# Mutating an antibody Fv against a Tenacibaculum toxin

A phenylalanine stood out at this site, a large hydrophobic ring set among the acidic side chains of a helix. It belonged to a toxin from Tenacibaculum, and the binder facing it was an antibody Fv.

Target sequence: MSKLNYQLRKEAQFDLEDIFDYSQDNFGLDIAIKYLNELENTFFNLCEYPHIGKDRSEIKFVVYSFVHKEHLILNKITETKIDILRVLHQSRDLPRFIKYL

Starting Fv: VH: DVQLQESGPSLVKPSQTLSLTCSVTGDGRALLGQSWIRKFPGNRLEYMGYVNYFGQLNYNPSLKSRISITRDTSKNQYYLDLNSVTTEDTATYYCANFLRGYWGQGTLVTVSA VL: DIVLTQSPATLSVTPGNSVSLSCRASQSVSNFLHWYQQKSHESPRLLIKAASTRASGIPSRFSGSGSGTDFTLSINSVETEDFGMYFCQQFFYNHETFGGGTKLEIK

Co-folded model of the target and the binder:
């Protein structure tokens, strides 16, 4: 059985850059780097166990969500990969925001 | 401040491989991606490819058979190899972080016999 | 490939007047479009990120608007230091592309 890989959408890459900037500005470089590495480990966990995220099928298309600390990871699952759509701060209005995915 | 600096040969002969290095210095804003872009005579800009912090690669399809982008995270350096160059590869080459809009100074590479 | 078409190719303006530069994408790029300024013998300088957010240190006379396929860079009261080339760049798709540029020159 093939192991899935993950792919970051441009929106998710942009989200990660913003998270890094915020972390570095408020908590310093070492914490910011550690948090990026923790997020990638979470992406790998989603690759290994694709269905540990919450199914959000109430939206237009199949999307999963998974919480890592203060952030919500939105993803899709395909035959070959985990498609990381967004990495959003949990305080955001998720139902409205998801409609634009 | 983050600074990007391109280095490598300024003159390359046709059919050889063009090899450039991008060195990243400054504060520890780990640049989550480094792109290579070139500007031809006449001011046309062309995206060549990128590698992100996690090692994922993307190449311009028009260059995919000739390009290789690699990195050395311990040296904070990114590398561009462009194989089988012709005079049409004469350009100023930049490394850049496209999400932050940071660009190096650029290095002019002339491909000439 | 996503083609970015910038118009006009050249724009002549008297300092003090306002101008608008257009960038049109061949298909939607959402708001994932940057505007750059490049003067002779300099590296590109980011002016507007993500269609409408002014980059750090950029004067307030620069502004961006639009989304999807139609984008505008506006310069209120052009100053002599603003003359040069302006490029748009989409970064929505894996293969990012640049517009052909607009040259802003003194009338």
């Amino acid at each position: 059985m093939s192991k899935l890989n993950y792919q970051l959408r441009k929106e998710a890459q942009f989200d990660l850059e913003d998270i890094f900037d915020y972390s570095q500005d408020n908590f310093g470089l070492d914490i910011a780097i550690k948090y990026l590495n923790e997020l990638e480990n979470t992406f790998f966990n989603l690759c290994e166990y694709p269905h540990i995220g919450k199914d959000r099928s109430e939206i237009k298309f199949v999307v999963y969500s998974f919480v890592h600390k203060e952030h919500l990871i939105l993803n899709k699952i395909t035959e070959t990969k985990i498609d990381i759509l967004r990495v959003l701060h949990q305080s955001r209005d998720l139902p409205r925001f998801i409609k634009y995915l | 401040d983050v600074q990007l600096q391109e280095s490598g040969p300024s003159l390359v002969k046709p059919s050889q491989t063009l090899s450039l290095t991008c060195s990243v210095t400054g504060d520890g804003r780990a640049l989550l991606g480094q792109s290579w872009i070139r500007k031809f005579p006449g001011n046309r800009l062309e995206y060549m490819g990128y590698v992100n912090y996690f090692g994922q690669l993307n190449y311009n399809p028009s260059l995919k058979s000739r390009i290789s982008i690699t990195r050395d995270t311990s040296k904070n350096q990114y590398y561009l190899d462009l194989n089988s160059v012709t005079t049409e590869d004469t350009a100023t080459y930049y490394c850049a972080n496209f999400l932050r809009g940071y660009w190096g100074q650029g290095t002019l590479v002339t491909v000439s016999a | 490939d996503i083609v970015l078409t910038q118009s006009p190719a050249t724009l002549s303006v008297t300092p003090g007047n306002s101008v608008s530069l257009s960038c049109r994408a061949s298909q939607s790029v959402s708001n994932f479009l940057h505007w750059y300024q490049q003067k002779s013998h300099e590296s590109p300088r980011l002016l507007i990120k993500a269609a409408s957010t002014r980059a750090s240190g950029i004067p307030s006379r620069f502004s961006g608007s639009g989304s999807g396929t139609d984008f505008t860079l506006s310069i209120n009261s052009v100053e002599t230091e603003d003359f040069g080339m302006y490029f748009c760049q989409q970064f929505f798709y894996n293969h990012e592309t640049f517009g052909g540029g607009t040259k802003l020159e003194i009338k």

Every structure and binding effect described here was predicted by computation, not measured. Numbering runs sequentially along each chain. Binder residues carry VH or VL, and unlabelled residues, such as that phenylalanine, F14, are the target's. The parent is the best design at the time of each mutation.

## VH L to V at position 32

With L to V at VH position 32, predicted binding suffered. The CDR-H1 leucine had packed against E17 and F20, whereas the mutant could not be placed reliably on the target. Valine is shorter and branches nearer the backbone, so it may have fallen short of that surface.

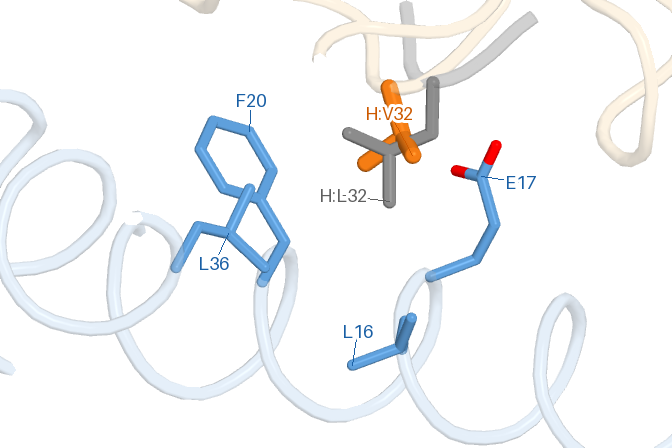
VH L to V at position 32 near L16, E17, F20 and L36, with the old side chain gray, the new one orange and target residues blue. Dashes in these pictures mark polar contacts in a single prediction; the text counts only contacts that most of the models share.

## VH Y to N at position 53 and L to Q at position 99

Y to N at VH position 53 with L to Q at VH position 99: modelled binding deteriorated sharply from the parent's. VH Y53 had hydrogen-bonded to N37, and VH L99 had lain against Q13, F14 and E17. No dependable pose emerged. Both mutations removed nonpolar surface, but their effects could not be separated.

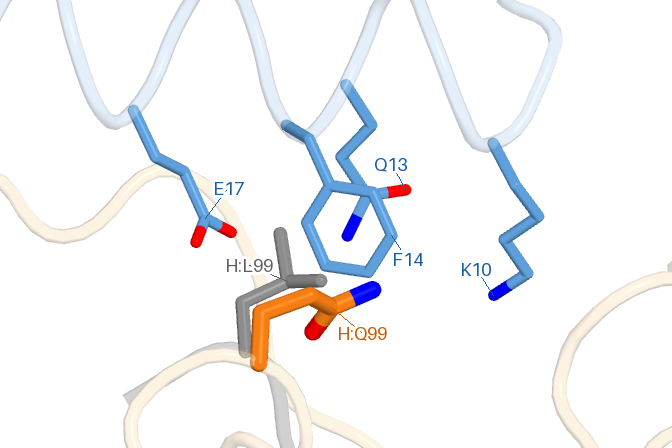
VH L to Q at position 99, with K10, Q13, F14 and E17.

## VH F to W at position 54 and VL F to D at position 32

If F to W at VH position 54 and F to D at VL position 32 were made, binding was expected to be poorer. VH F54 had nestled against L8, L16 and E40, and VL F32 against E11. The mutant's placement was uncertain. Tryptophan may have been too bulky, or aspartate may have repelled E11.

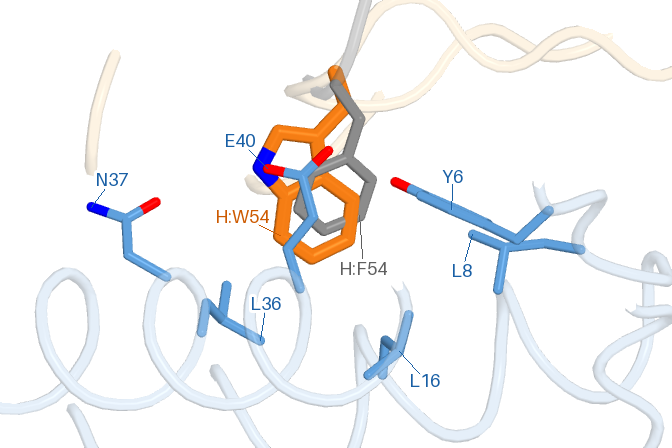
VH F to W at position 54, with Y6, L8, L16, L36, N37 and E40.

## VH F to P at position 54

The mutant with F to P at VH position 54 was predicted to engage the target far less strongly than the parent, and it had no convincing pose. Proline probably gave up the ring's packing against L8, L16 and E40, and its constrained backbone may also have distorted CDR-H2.

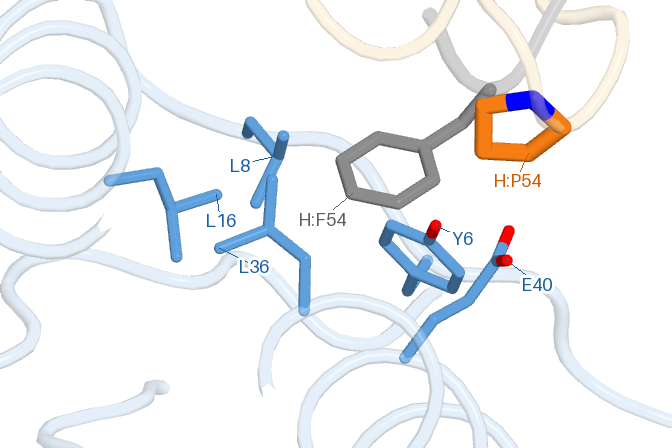
VH F to P at position 54, with Y6, L8, L16, L36 and E40.

## VH L to V at position 32 and Y to M at position 50

Following L to V at VH position 32 and Y to M at VH position 50, computed binding was reduced. VH Y50 had only grazed K10 and Q13, and the mutant's contacts were unresolved. Valine had already been unfavorable alone, presumably through poorer packing on E17 and F20, and methionine did not rescue it.

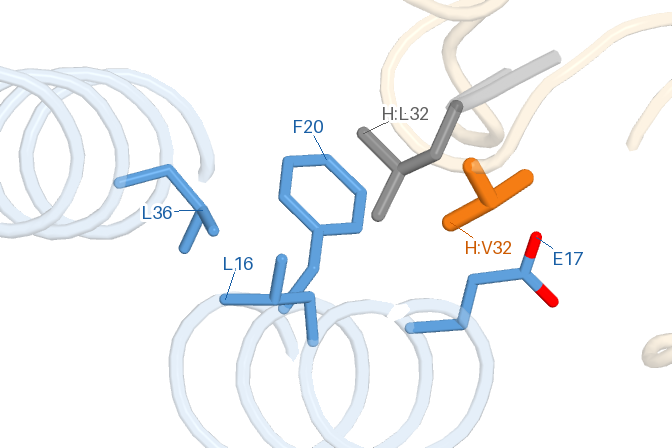
VH L to V at position 32, with L16, E17, F20 and L36.

## VH Q to E at position 56 and VL F to L at position 32

The binder was altered by Q to E at VH position 56 and F to L at VL position 32, and its predicted grip loosened greatly. VH Q56 had rested on Y6 and hydrogen-bonded to its backbone, while VL F32 had covered E11. No trustworthy complex resulted. Glutamate lacks glutamine's side-chain hydrogen-bond donor and adds negative charge near an acidic site, although the leucine could also have been responsible.

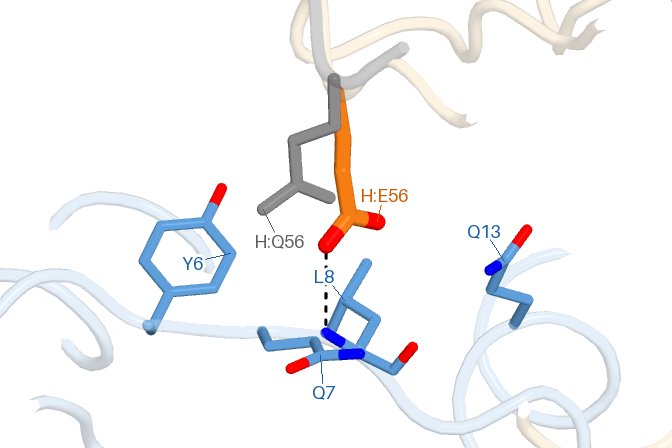
VH Q to E at position 56, with Y6, Q7, L8 and Q13.

## VH L to R at position 32, VH Y to L at position 50 and VL F to Y at position 32

With L to R at VH position 32, Y to L at VH position 50 and F to Y at VL position 32, modelled binding suffered badly. The parent's packing on E17, F20 and E11 gave way to an undetermined pose. Arginine might seem suited to E17, but it replaced a leucine that also met the hydrophobic F20. No single mutation could be blamed.

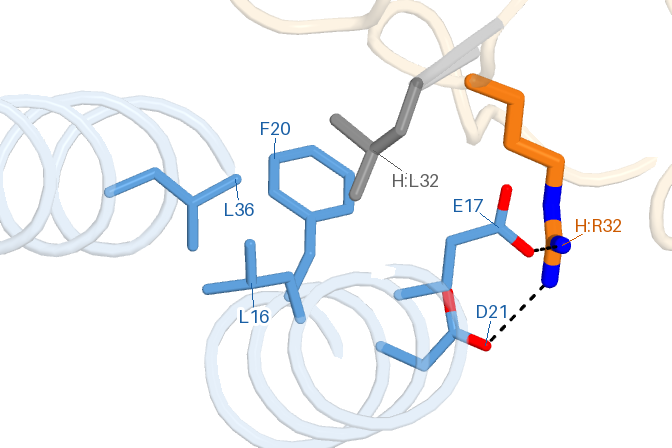
VH L to R at position 32, with L16, E17, F20, D21 and L36.

## VH R to T at position 29, L to K at position 32 and F to N at position 54

R to T at VH position 29, L to K at VH position 32 and F to N at VH position 54: predicted binding fell steeply, leaving no credible pose. Threonine could not reproduce the salt bridges from VH R29 to D21 and D25. The other mutations put polar groups where hydrophobic ones had met F20, L8 and L16. Any of these changes could have been costly.

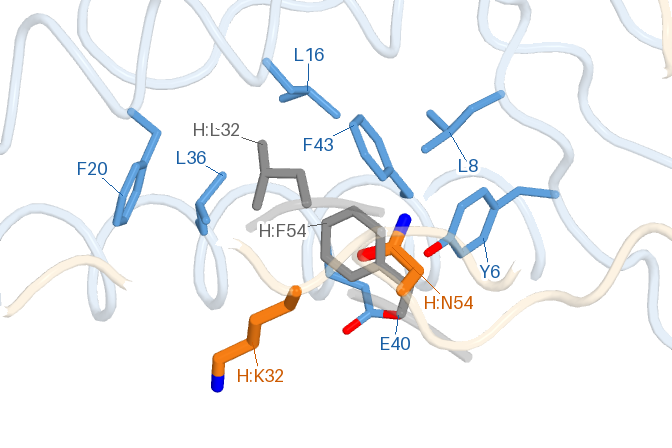
VH F to N at position 54 and L to K at position 32, overlaid on the parent's pose, with Y6, L8, L16, F20, L36, E40 and F43.

## VH G to R at position 28, F to L at position 54 and R to Y at position 100

If G to R at VH position 28, F to L at VH position 54 and R to Y at VH position 100 were made, binding was expected to be much poorer. VH G28 had only brushed F20, Q24 and L29, while VH R100 had formed salt bridges with D18 and D21. The mutant was not placed with confidence. Losing that charge, shrinking VH F54 or crowding the glycine's space could each have contributed.

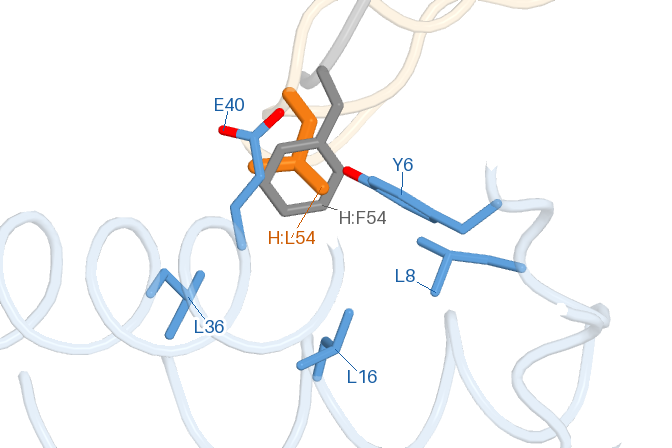
VH F to L at position 54, with Y6, L8, L16, L36 and E40.

## VH Y to D at position 50

The mutant with Y to D at VH position 50 was predicted to engage the target more strongly than the parent. Where tyrosine had skimmed K10 and Q13, aspartate formed a salt bridge with K10, and VL F92 also gained packing against E11. The charge pair probably explained the gain: even on a largely acidic surface, the nearest partner here was a lysine. This mutant became the parent.

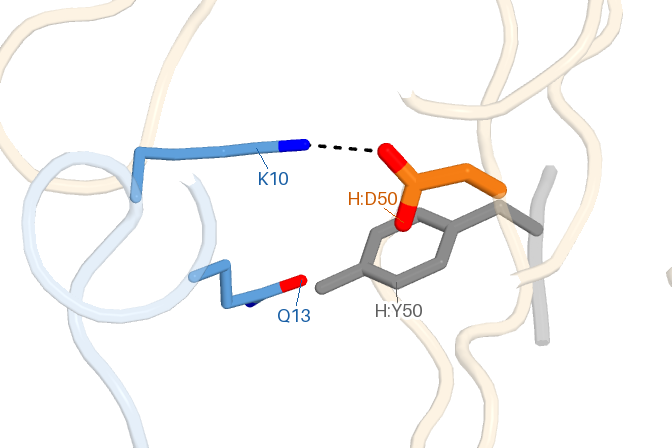
VH Y to D at position 50, with K10 and Q13.

## VH Q to M at position 56

Following Q to M at VH position 56, computed binding was essentially unaltered. Glutamine had packed on Y6 in this parent, and methionine spread across Y6, Q7 and L8, while VH R100 gained packing on D21. The contacts did not explain why wider coverage brought no benefit. Glutamine was retained.

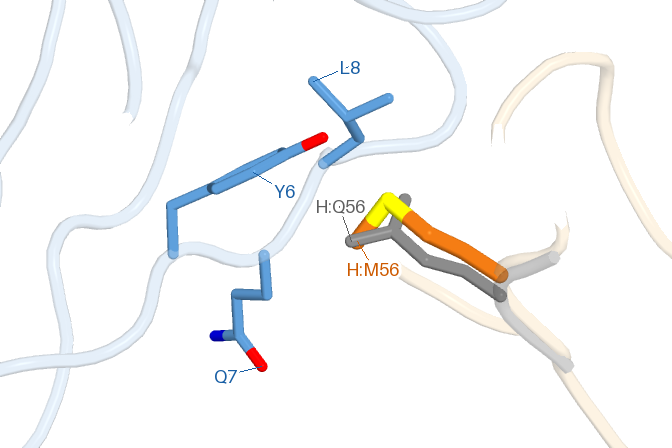
VH Q to M at position 56, with Y6, Q7 and L8.

## VH L to E at position 32 and VL F to Y at position 32

The binder was altered by L to E at VH position 32 and F to Y at VL position 32, and its modelled grip loosened severely. VH L32 had sat against E17 and F20, and VL F32 against E11 and R86. No reliable pose remained. Glutamate beside E17 plausibly added repulsion to lost hydrophobic packing, though the tyrosine's share was unknown.

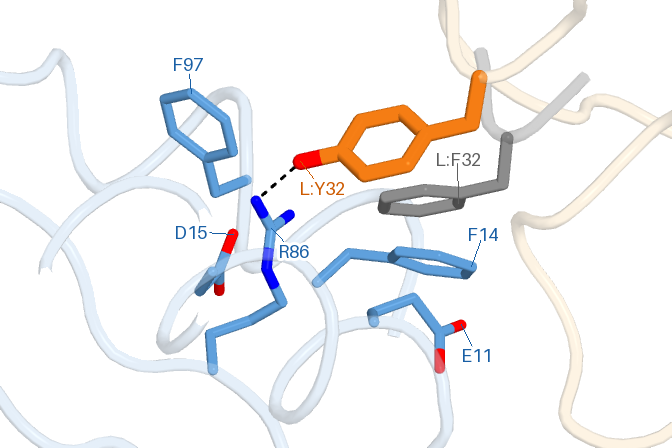
VL F to Y at position 32, with E11, F14, D15, R86 and F97.

## VH Y to F at position 53 and L to Y at position 99

With Y to F at VH position 53 and L to Y at VH position 99, predicted binding improved. VH Y53 had touched L36 and hydrogen-bonded to N37. Phenylalanine gave up that bond but packed against F20, I33 and L36, a hydrophobic patch suited to a plain ring.

In CDR-H3, leucine's contact with E17 was exchanged for tyrosine's packing on F14 and D18, with a hydrogen bond to D18. VH Q56 also gained a hydrogen bond to Y6. Both mutations were carried forward, sharing the credit.

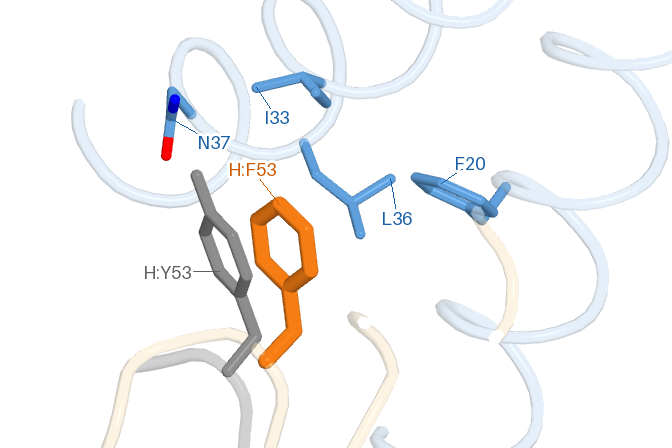
VH Y to F at position 53, with F20, I33, L36 and N37.

## VH Q to R at position 56, VL F to R at position 32 and VL F to D at position 92

Q to R at VH position 56, F to R at VL position 32 and F to D at VL position 92: modelled binding improved over the parent's. Like the glutamine, VH R56 packed on Y6, and it hydrogen-bonded to N5 and the Y6 backbone. VL R32 kept the packing on E11, adding a salt bridge to it and a hydrogen bond to the backbone of target Y100. VL F92 had made only slight contact with E11, and VL D92 made no persistent contact.

Arginine's ability to pack with its stem and bond with its tip may have suited both sites, but no mutation was isolated. All three entered the parent.

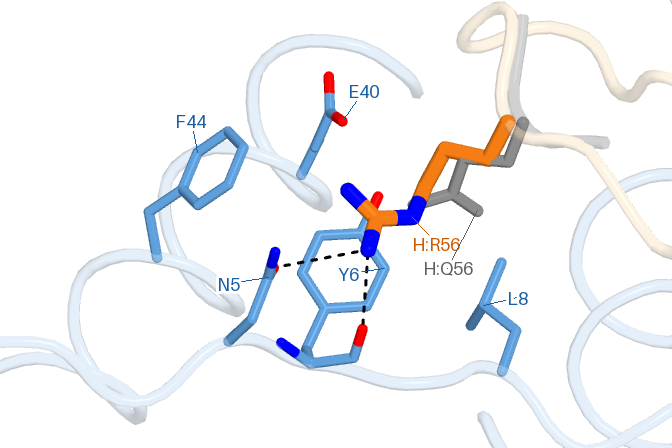
VH Q to R at position 56, with N5, Y6, L8, E40 and F44.

## VH Y to N at position 99 and VL Y to H at position 93

If Y to N at VH position 99 and Y to H at VL position 93 were made, binding was expected to be comparable. VH N99 still met F14 but lost the packing and hydrogen bond with D18. VL Y93 had leaned on R9, whereas histidine just grazed K10. These lost contacts seemed dispensable in this parent, which stayed unchanged.

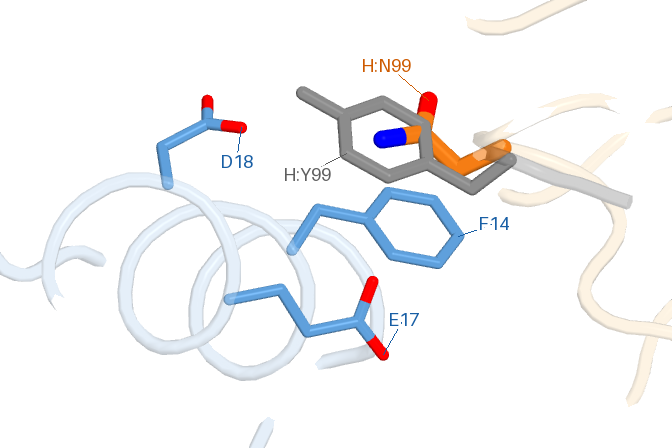
VH Y to N at position 99, with F14, E17 and D18.

## VH D to P at position 50, VH R to S at position 100 and VL Y to H at position 93

The mutant with D to P at VH position 50, R to S at VH position 100 and Y to H at VL position 93 was predicted to engage the target far less strongly, with no well-defined pose. VH D50 had paired with K10, and VH R100 with E17 and D21. Since the histidine had been tolerated in the previous mutant, the lost salt bridges, or strain from proline, were likelier causes.

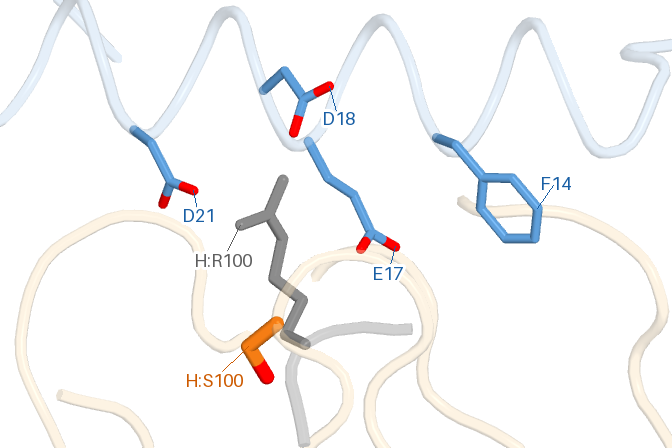
VH R to S at position 100, overlaid on the parent's pose, with F14, E17, D18 and D21.

## The final design and what the target favored

The best design carried VH D50, F53, R56 and Y99 with VL R32 and D92. It was predicted to bind far better than the starting Fv, through a confidently modelled interface.

Final Fv: VH: DVQLQESGPSLVKPSQTLSLTCSVTGDGRALLGQSWIRKFPGNRLEYMGDVNFFGRLNYNPSLKSRISITRDTSKNQYYLDLNSVTTEDTATYYCANFYRGYWGQGTLVTVSA VL: DIVLTQSPATLSVTPGNSVSLSCRASQSVSNRLHWYQQKSHESPRLLIKAASTRASGIPSRFSGSGSGTDFTLSINSVETEDFGMYFCQQFDYNHETFGGGTKLEIK

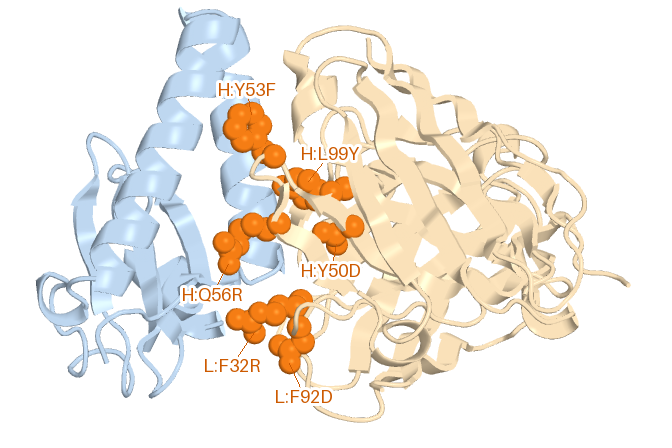
The whole final complex, with the target pale blue, the binder pale orange and side chains that differ from the start as orange spheres.

The predictions favored a hydrophobic center: leucine at VH 32 against E17 and F20, phenylalanine at VH 53 against F20, I33 and L36, and phenylalanine at VH 54 against L8, L16, L36 and E40. F14 was covered by VH Y99, VL H34 and VL F91, although VH 99 also tolerated asparagine.

Around that center, they favored charges matched to their immediate neighbors. Aspartate at VH 50 joined VL E96 at K10, the clearest gain from a single mutation. Arginines paired VH 29 with D21 and D25, VH 100 with E17 and D21, and VL 32 with E11, while VH R56 bonded to the strand at N5 and Y6.

The predictions disfavored shortening or charging VH L32, replacing VH F54, removing the salt-bridging side chains, and placing acids at VH 56 or VL 32. Of these warnings, only valine at VH 32 and proline at VH 54 were tested alone, and the rest were inferred from combined mutations.